Biochemist: The target is a feruloyl esterase from Bdelloidea: MRQQLLLCWASVFALMVLPSESALSSGCGKSLPSDFSAGQTTSIRVPAANGQPVRHYKVHLSANFQNNRGHAIVFSFHGHNGDMDKQEDLSQLSQKGLLIDGAGIIAVYPKGKLGTDGQTAWQGAPYSAPDVDDIAFVNTMISTLQSTFCVDSSRIYATGKSNGML

The starting minibinder is: MKTRAEVLAEFTEILKKKVKIGDKKYTLRIFKDKDGNEVIFLESDDPKDDIIIILKLNLNKSLIEKFLKMLSELN

Predicted complex (target, then binder):
Amino acid sequence: MRQQLLLCWASVFALMVLPSESALSSGCGKSLPSDFSAGQTTSIRVPAANGQPVRHYKVHLSANFQNNRGHAIVFSFHGHNGDMDKQEDLSQLSQKGLLIDGAGIIAVYPKGKLGTDGQTAWQGAPYSAPDVDDIAFVNTMISTLQSTFCVDSSRIYATGKSNGML
Amino acid sequence: MKTRAEVLAEFTEILKKKVKIGDKKYTLRIFKDKDGNEVIFLESDDPKDDIIIILKLNLNKSLIEKFLKMLSELN
């Protein structure tokens, strides 16, 4: 069994620093909705709409979250046959003390749709759920997060794992 | 794996660096296209290990599609 070591995300994200114009989202300065708390993970249900099914994701706000300063968003997408609860544990993105540019992060764990093989997946594979639009799902999550939370729009990242075999 | 090769062919490697995270060694590879889109691969020294993919979301639909496809590919 491979030991799961803490990945040093701060070092990884520091290497991605690029000159960019900072743009804070419209969520800045809003009261935090009552179902969200700093240091907690909240489950979110996206209602069926525009021919798309109900979708789910989890959001973790860092322990030092404050809705009056910009935060990075880091999506952690599970792989084929994964799930959002295991992904939160494996990724360590909800760990205390994780900072990007001196601020805590908004960690997001979306749930893939069951494919034709009975296992969760994302669009683009032969076994992916037919007619699912994961691009629309990502755009919906980004829009909701930016309108709800103070996001540094220049620091929205997606992470995941893929097979390494050549 | 096929989709990863497609991304590598369309992008220019701008950084390749050995890093150690815990007791495990990785190669960090950063790629950029002509439009400034970035993708990062964190590759274990063991070629059978999964590759960690990181991208900065800039609403480039083609790159997001390739990212999602890589997450779902078998072997």

Structural biologist: All the structures and outcomes here are computed, so they are plausible predictions that no measurement has verified.

Biochemist: The first round is R4I/L59G/L74G. Binder Arg4 grazes target Leu166, and Leu59 grazes target Asn139. Leu74 rests against target His80 and Tyr127, with a backbone hydrogen bond to the latter. What happens to binding?

Structural biologist: It is predicted to improve, so this becomes the template. Ile4 packs against target Leu166, as binder Phe41 and Glu43 now do, although Met1 lets go. Gly59 has no stable contact, and Gly74 only brushes target Asn163. Better nonpolar cover for Leu166 or less bulk at position 74 could help, but the edits come together.

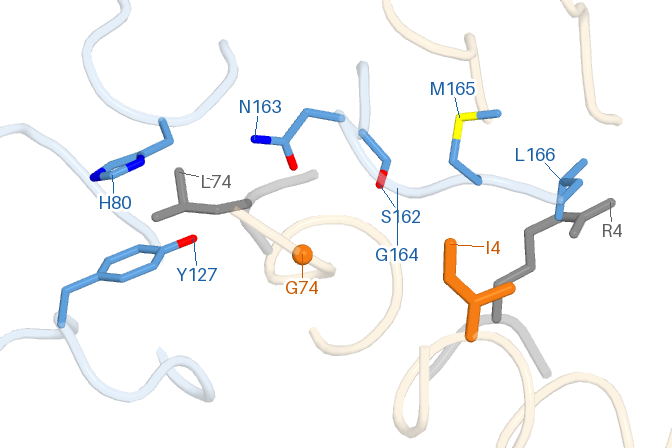
L74G and R4I near target His80, Tyr127, Asn163 and Leu166, with old side chains gray, new ones orange and target residues blue. These views use one predicted model apiece and draw its polar contacts as dashes; the text follows the consensus of the predictions, so the two can differ.

Biochemist: Take K25V/E38A/D50N. Binder Lys25 makes no lasting contact, Glu38 skims target Met16 and Leu18, and Asp50 lies against target Lys161 and Ser162. What is the net effect?

Structural biologist: A large predicted loss, so the template stays. Val25 remains out of contact, Ala38 skims only Leu18, and Asn50 keeps only Lys161. Losing a negative charge beside that lysine might matter, but these modest contact changes don't explain so large a drop.

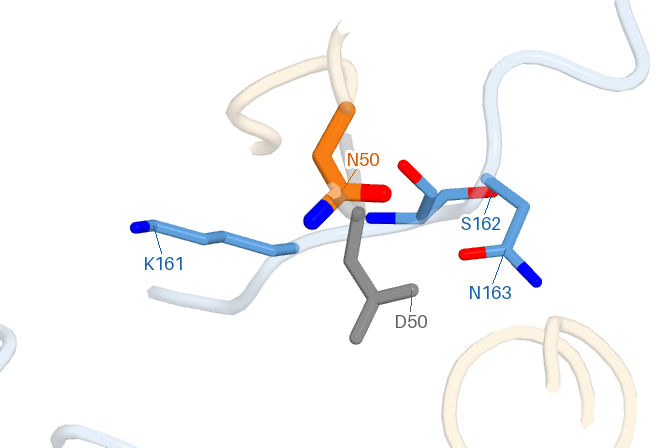
D50N beside target Lys161, Ser162 and Asn163.

Biochemist: In D50Y/L57V/K61W, Asp50 changes again. Binder Leu57 touches target Ile156 and Ala158, and Lys61 touches target Ile135. Is this a better binder?

Structural biologist: No, they're predicted to be on par, and the template stands. Tyr50 touches Lys161. Val57 retains the backbone bond to Ile156 and adds target Tyr157, while Trp61 spreads onto target Val138 and Asn139. Lost packing on target Leu166 and Ser162 may offset those gains. The charge at position 50 now looks dispensable.

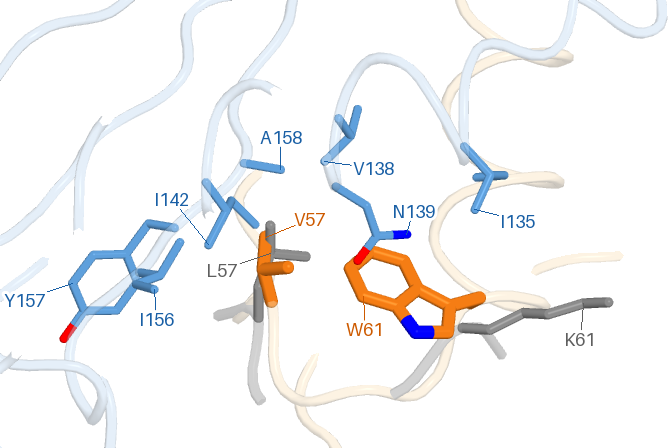
L57V and K61W with target Ile135, Val138, Asn139 and Ile156 to Ala158.

Biochemist: Consider K18D/I52M/M70I. Binder Lys18 has no regular partner, Ile52 packs against target Trp9 and Lys161, and Met70's backbone bonds to target Ser162. Would swapping improve our hit?

Structural biologist: No, it's a predicted setback, and we keep the template. Asp18 finds no partner either, Met52 trades Lys161 for target Cys8, and Ile70 loses its bond, which binder Gly74 picks up. Isoleucine's branching near the backbone generally suits strands better than helices, so taking it from strand position 52 and adding it at helical position 70 could hurt either site.

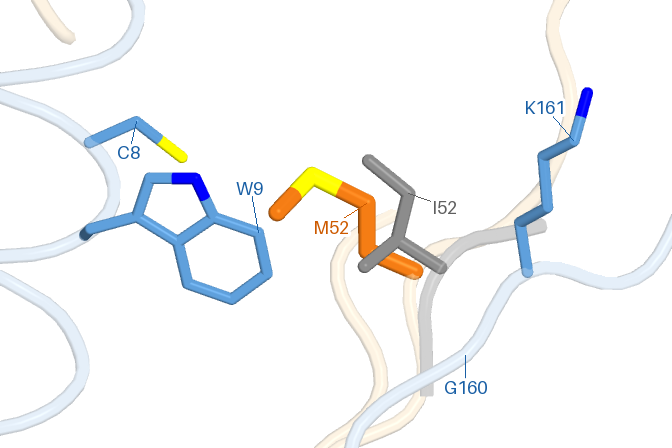
I52M among target Cys8, Trp9, Gly160 and Lys161.

Biochemist: Binder Asn37 sits in the third strand without a stable target contact. Is binding impaired by N37F?

Structural biologist: No, it's preserved in the model, and the template is unchanged. Phe37 also finds nothing to hold, and a hydrophobic ring probably offers little unless it is buried.

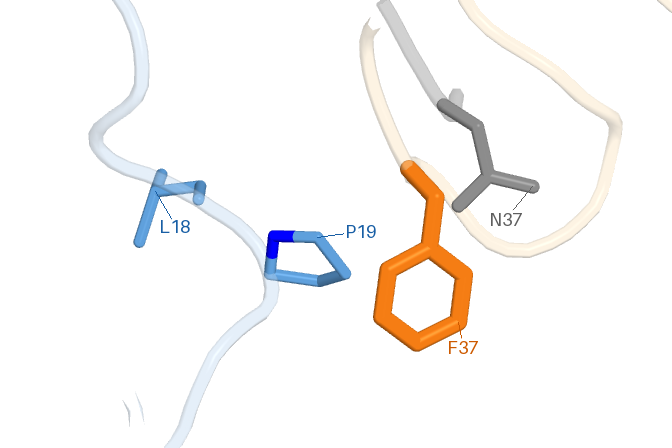
N37F near target Leu18 and Pro19.

Biochemist: Binder Phe67, in the second helix, nestles against target Phe77, Ala158 and Thr159. What happens if we go with F67Y?

Structural biologist: Predicted binding gets much weaker, so Phe67 stays. Tyr67 hydrogen-bonds to the backbone of target Thr159 and Gly160, but leaves Phe77, and the binder shifts. Accommodating the hydroxyl seems to pull the ring from its nonpolar seat, at a cost the new bonds don't repay.

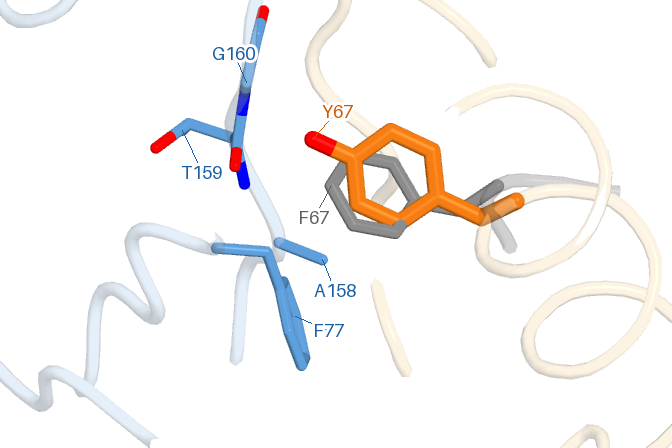
F67Y with target Phe77, Ala158, Thr159 and Gly160.

Biochemist: Next is K17E/I51T/I64Q. Binder Lys17 has no steady partner. Ile51 bonds to target Ser162 through its backbone and touches Met165 and Leu166, while Ile64 touches target Ile135 and Val138. What is the net effect?

Structural biologist: None is predicted, so we keep the template. Thr51 holds the backbone bond but loses its packing, and Gln64 retains only Ile135. Glu17 reaches target Leu5, and other new contacts near the target's N-terminus may compensate.

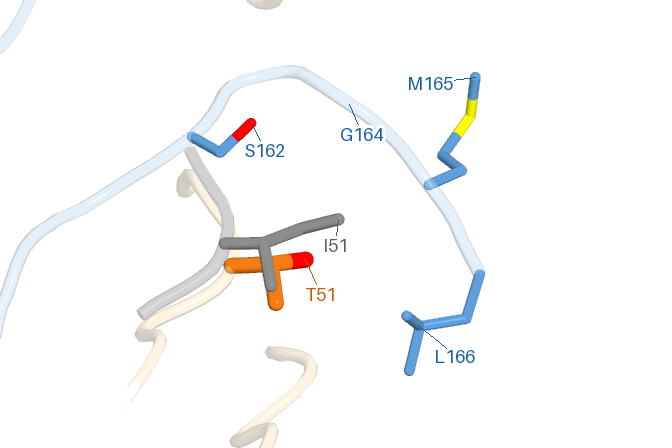
I51T beside target Ser162, Gly164, Met165 and Leu166.

Biochemist: Binder Met70 meets target Ser162 through its backbone. Is the M70L version better?

Structural biologist: No, they're expected to be on par, and Met70 stays. Leu70 makes the same bond, probably because leucine suits a helix and the side chain isn't the part making contact.

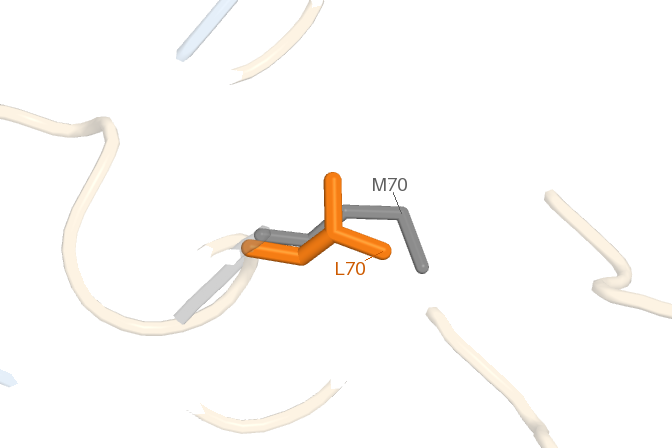
M70L, with no target residue close enough to be drawn.

Biochemist: Binder Ile4, in the first helix, leans on target Leu166. Would I4Q improve our hit?

Structural biologist: No, it's a lateral change in the predictions, so Ile4 remains. The binder shifts, and Gln4 hydrogen-bonds to target Ser162 instead. A polar contact can apparently stand in for the nonpolar one here.

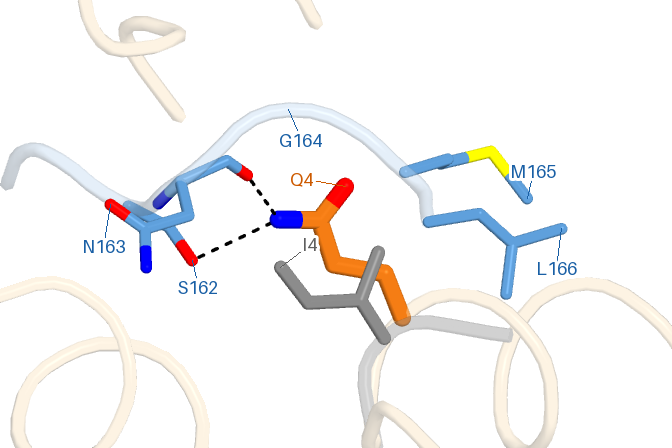
I4Q near target Ser162 through Leu166.

Biochemist: Binder Ile40, in the third strand, presses against target Met16. Is binding impaired by I40T?

Structural biologist: Not at all; it's predicted to be enhanced, and this becomes the template. Thr40 merely brushes target Ala14. The binder repositions, bringing Ile30 onto target Leu18 and Ile54 onto target Tyr157, while giving up some packing on Trp9, Lys161 and Leu166. Threonine is smaller yet still suits a strand, so it may let the target's N-terminal helix settle more comfortably.

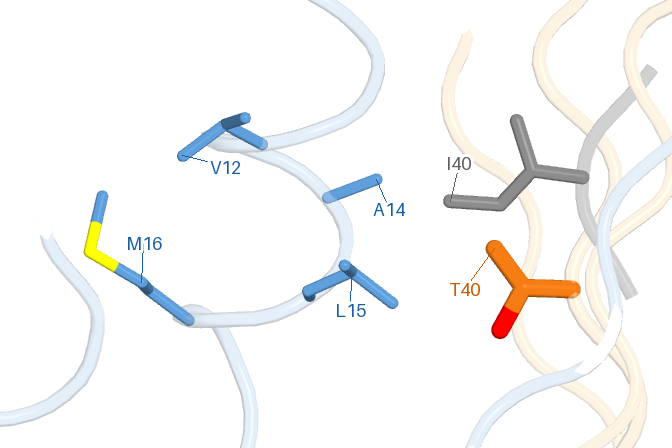
I40T facing target Val12, Ala14, Leu15 and Met16.

Biochemist: Binder Gly74 now makes a backbone bond to target Asn163. What happens if we restore leucine with G74L?

Structural biologist: Modelled binding gets weaker, so glycine stays. Leu74 packs against target Ser162 but loses the Asn163 bond. Glycine's small size and flexibility probably let the helix end approach that loop, which suggests L74G contributes to the first round's gain.

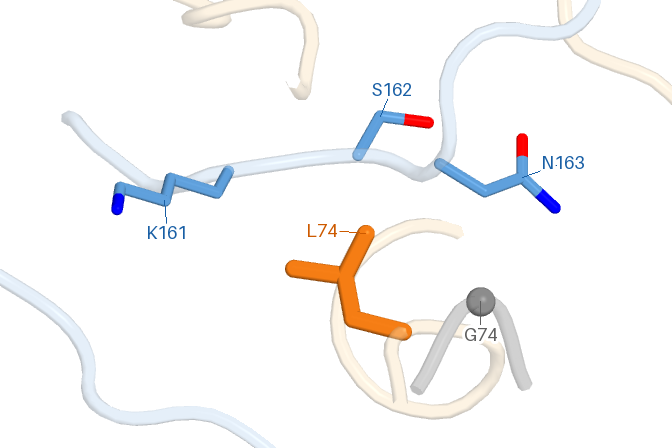
G74L beside target Lys161, Ser162 and Asn163.

Biochemist: Binder Asp50 lies in a loop against target Lys161, Ser162 and Asn163. What is the net effect of D50P?

Structural biologist: No net effect is predicted, and the template holds. Pro50 touches only Lys161. The loop seems to accept a rigid, uncharged residue, further weakening the charge explanation for the second round.

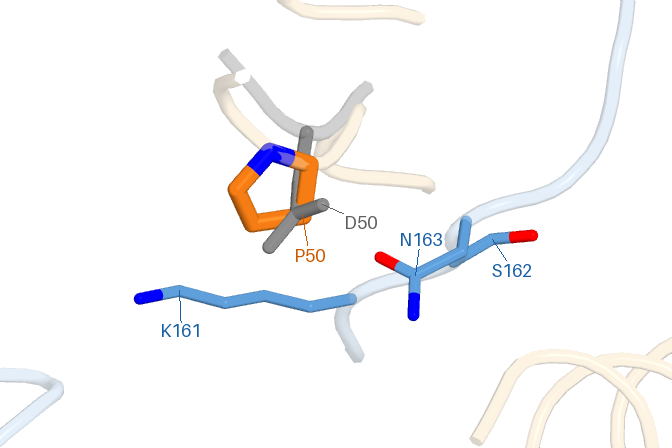
D50P with target Lys161, Ser162 and Asn163.

Biochemist: Now take D50P/I51T/L55M. Asp50 sits as before. Binder Ile51 touches target Gly164 and Leu166, and the backbones of Ile51 and Leu55 bond to target Ser162 and Ala158, respectively. Is this better?

Structural biologist: No, it's predicted to be poorer, so we don't adopt it. Both backbone bonds survive, but Pro50 keeps only Lys161 and Thr51 sheds its packing. The binder shifts, losing contacts with target Leu18, Phe75 and Tyr157. D50P is neutral alone and I51T appears in a neutral round, so L55M or the combination may be responsible.

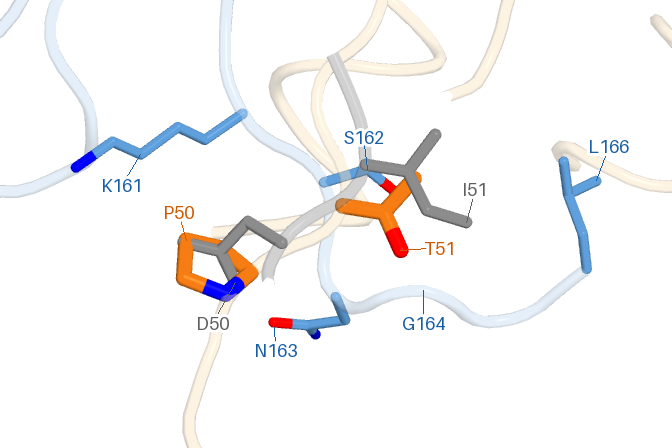
I51T and D50P along target Lys161 to Gly164 and Leu166.

Biochemist: Binder Ile52, in the fourth strand, now touches target Leu7. Would I52P improve our hit?

Structural biologist: No, it's a severe predicted setback, and Ile52 stays. Pro52 only skims target Gly160 and Lys161, and binder Ile30 leaves target Leu18. Proline lacks a backbone NH and restricts the chain, so it probably distorts the strand that pairs with the target.

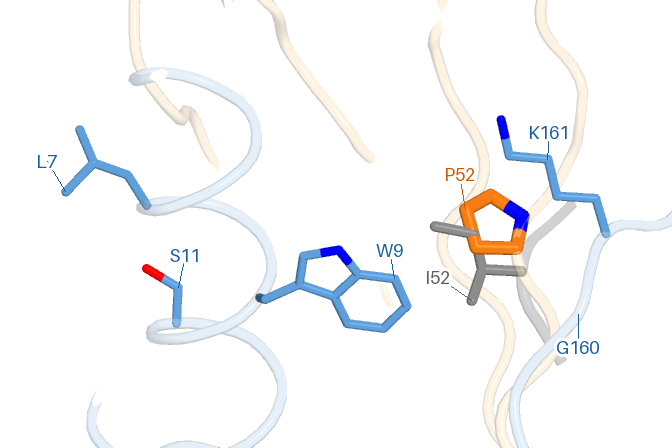
I52P among target Leu7, Trp9, Ser11, Gly160 and Lys161.

Biochemist: In D49E/I51T/K61E, binder Asp49 starts without a stable contact, Ile51 again touches target Gly164 and Leu166, and Lys61 rests on target Ile135. Is binding impaired?

Structural biologist: No, it's preserved in the predictions, and the template stays. Glu49 reaches target Leu5, while Glu61 keeps Ile135 and hydrogen-bonds to target Asn139. Thr51 again retains only its backbone bond, so gains and losses may cancel.

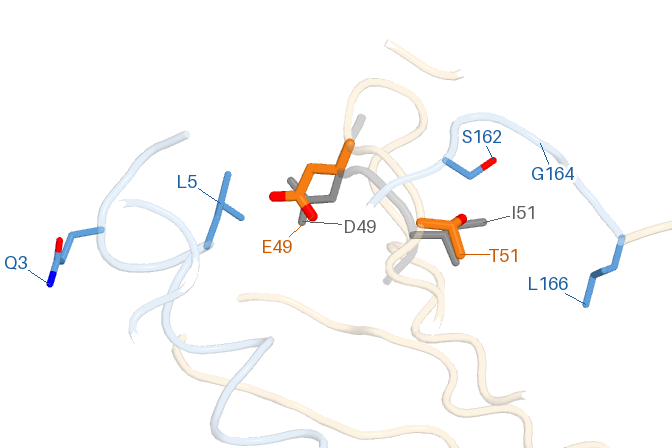
I51T and D49E with target Gln3, Leu5, Ser162, Gly164 and Leu166.

Biochemist: Which design is best overall?

Structural biologist: The template carrying R4I/I40T/L59G/L74G, which is predicted to bind far better than the start, with a confidently modelled interface: MKTIAEVLAEFTEILKKKVKIGDKKYTLRIFKDKDGNEVTFLESDDPKDDIIIILKLNGNKSLIEKFLKMLSEGN

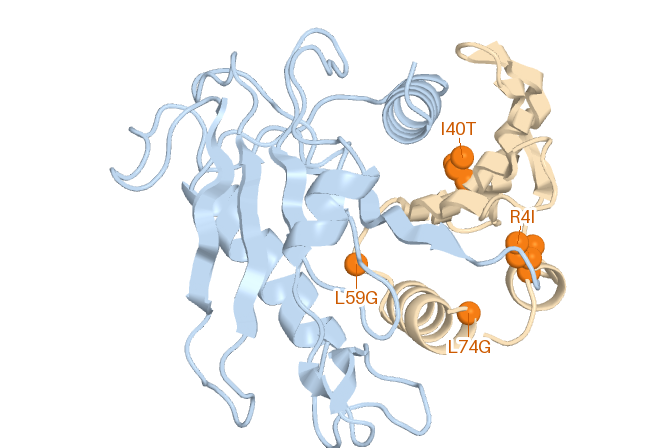
The final complex, with the target pale blue, the binder pale orange and side chains that differ from the start as orange spheres.

Biochemist: So what does this target want from a binder?

Structural biologist: The predictions favor an unbroken strand whose backbone at binder positions 51, 53, 55 and 57 pairs with target Ser162, Gly160, Ala158 and Ile156. Beside it, binder Phe67, Leu68 and Leu71 give nonpolar cover to target Phe77, with both leucines also reaching Trp122. Hydrophobic binder residues, including Ile21, Leu28, Ile30 and Ile52, cradle the target's N-terminal helix.

They also favor small residues in two binder positions, threonine at 40 and glycine at 74, while 4, 37, 50 and 70 each tolerate some substitution. Avoid tyrosine at 67, proline at 52 and leucine at 74, and don't assume that an extra contact means tighter predicted binding.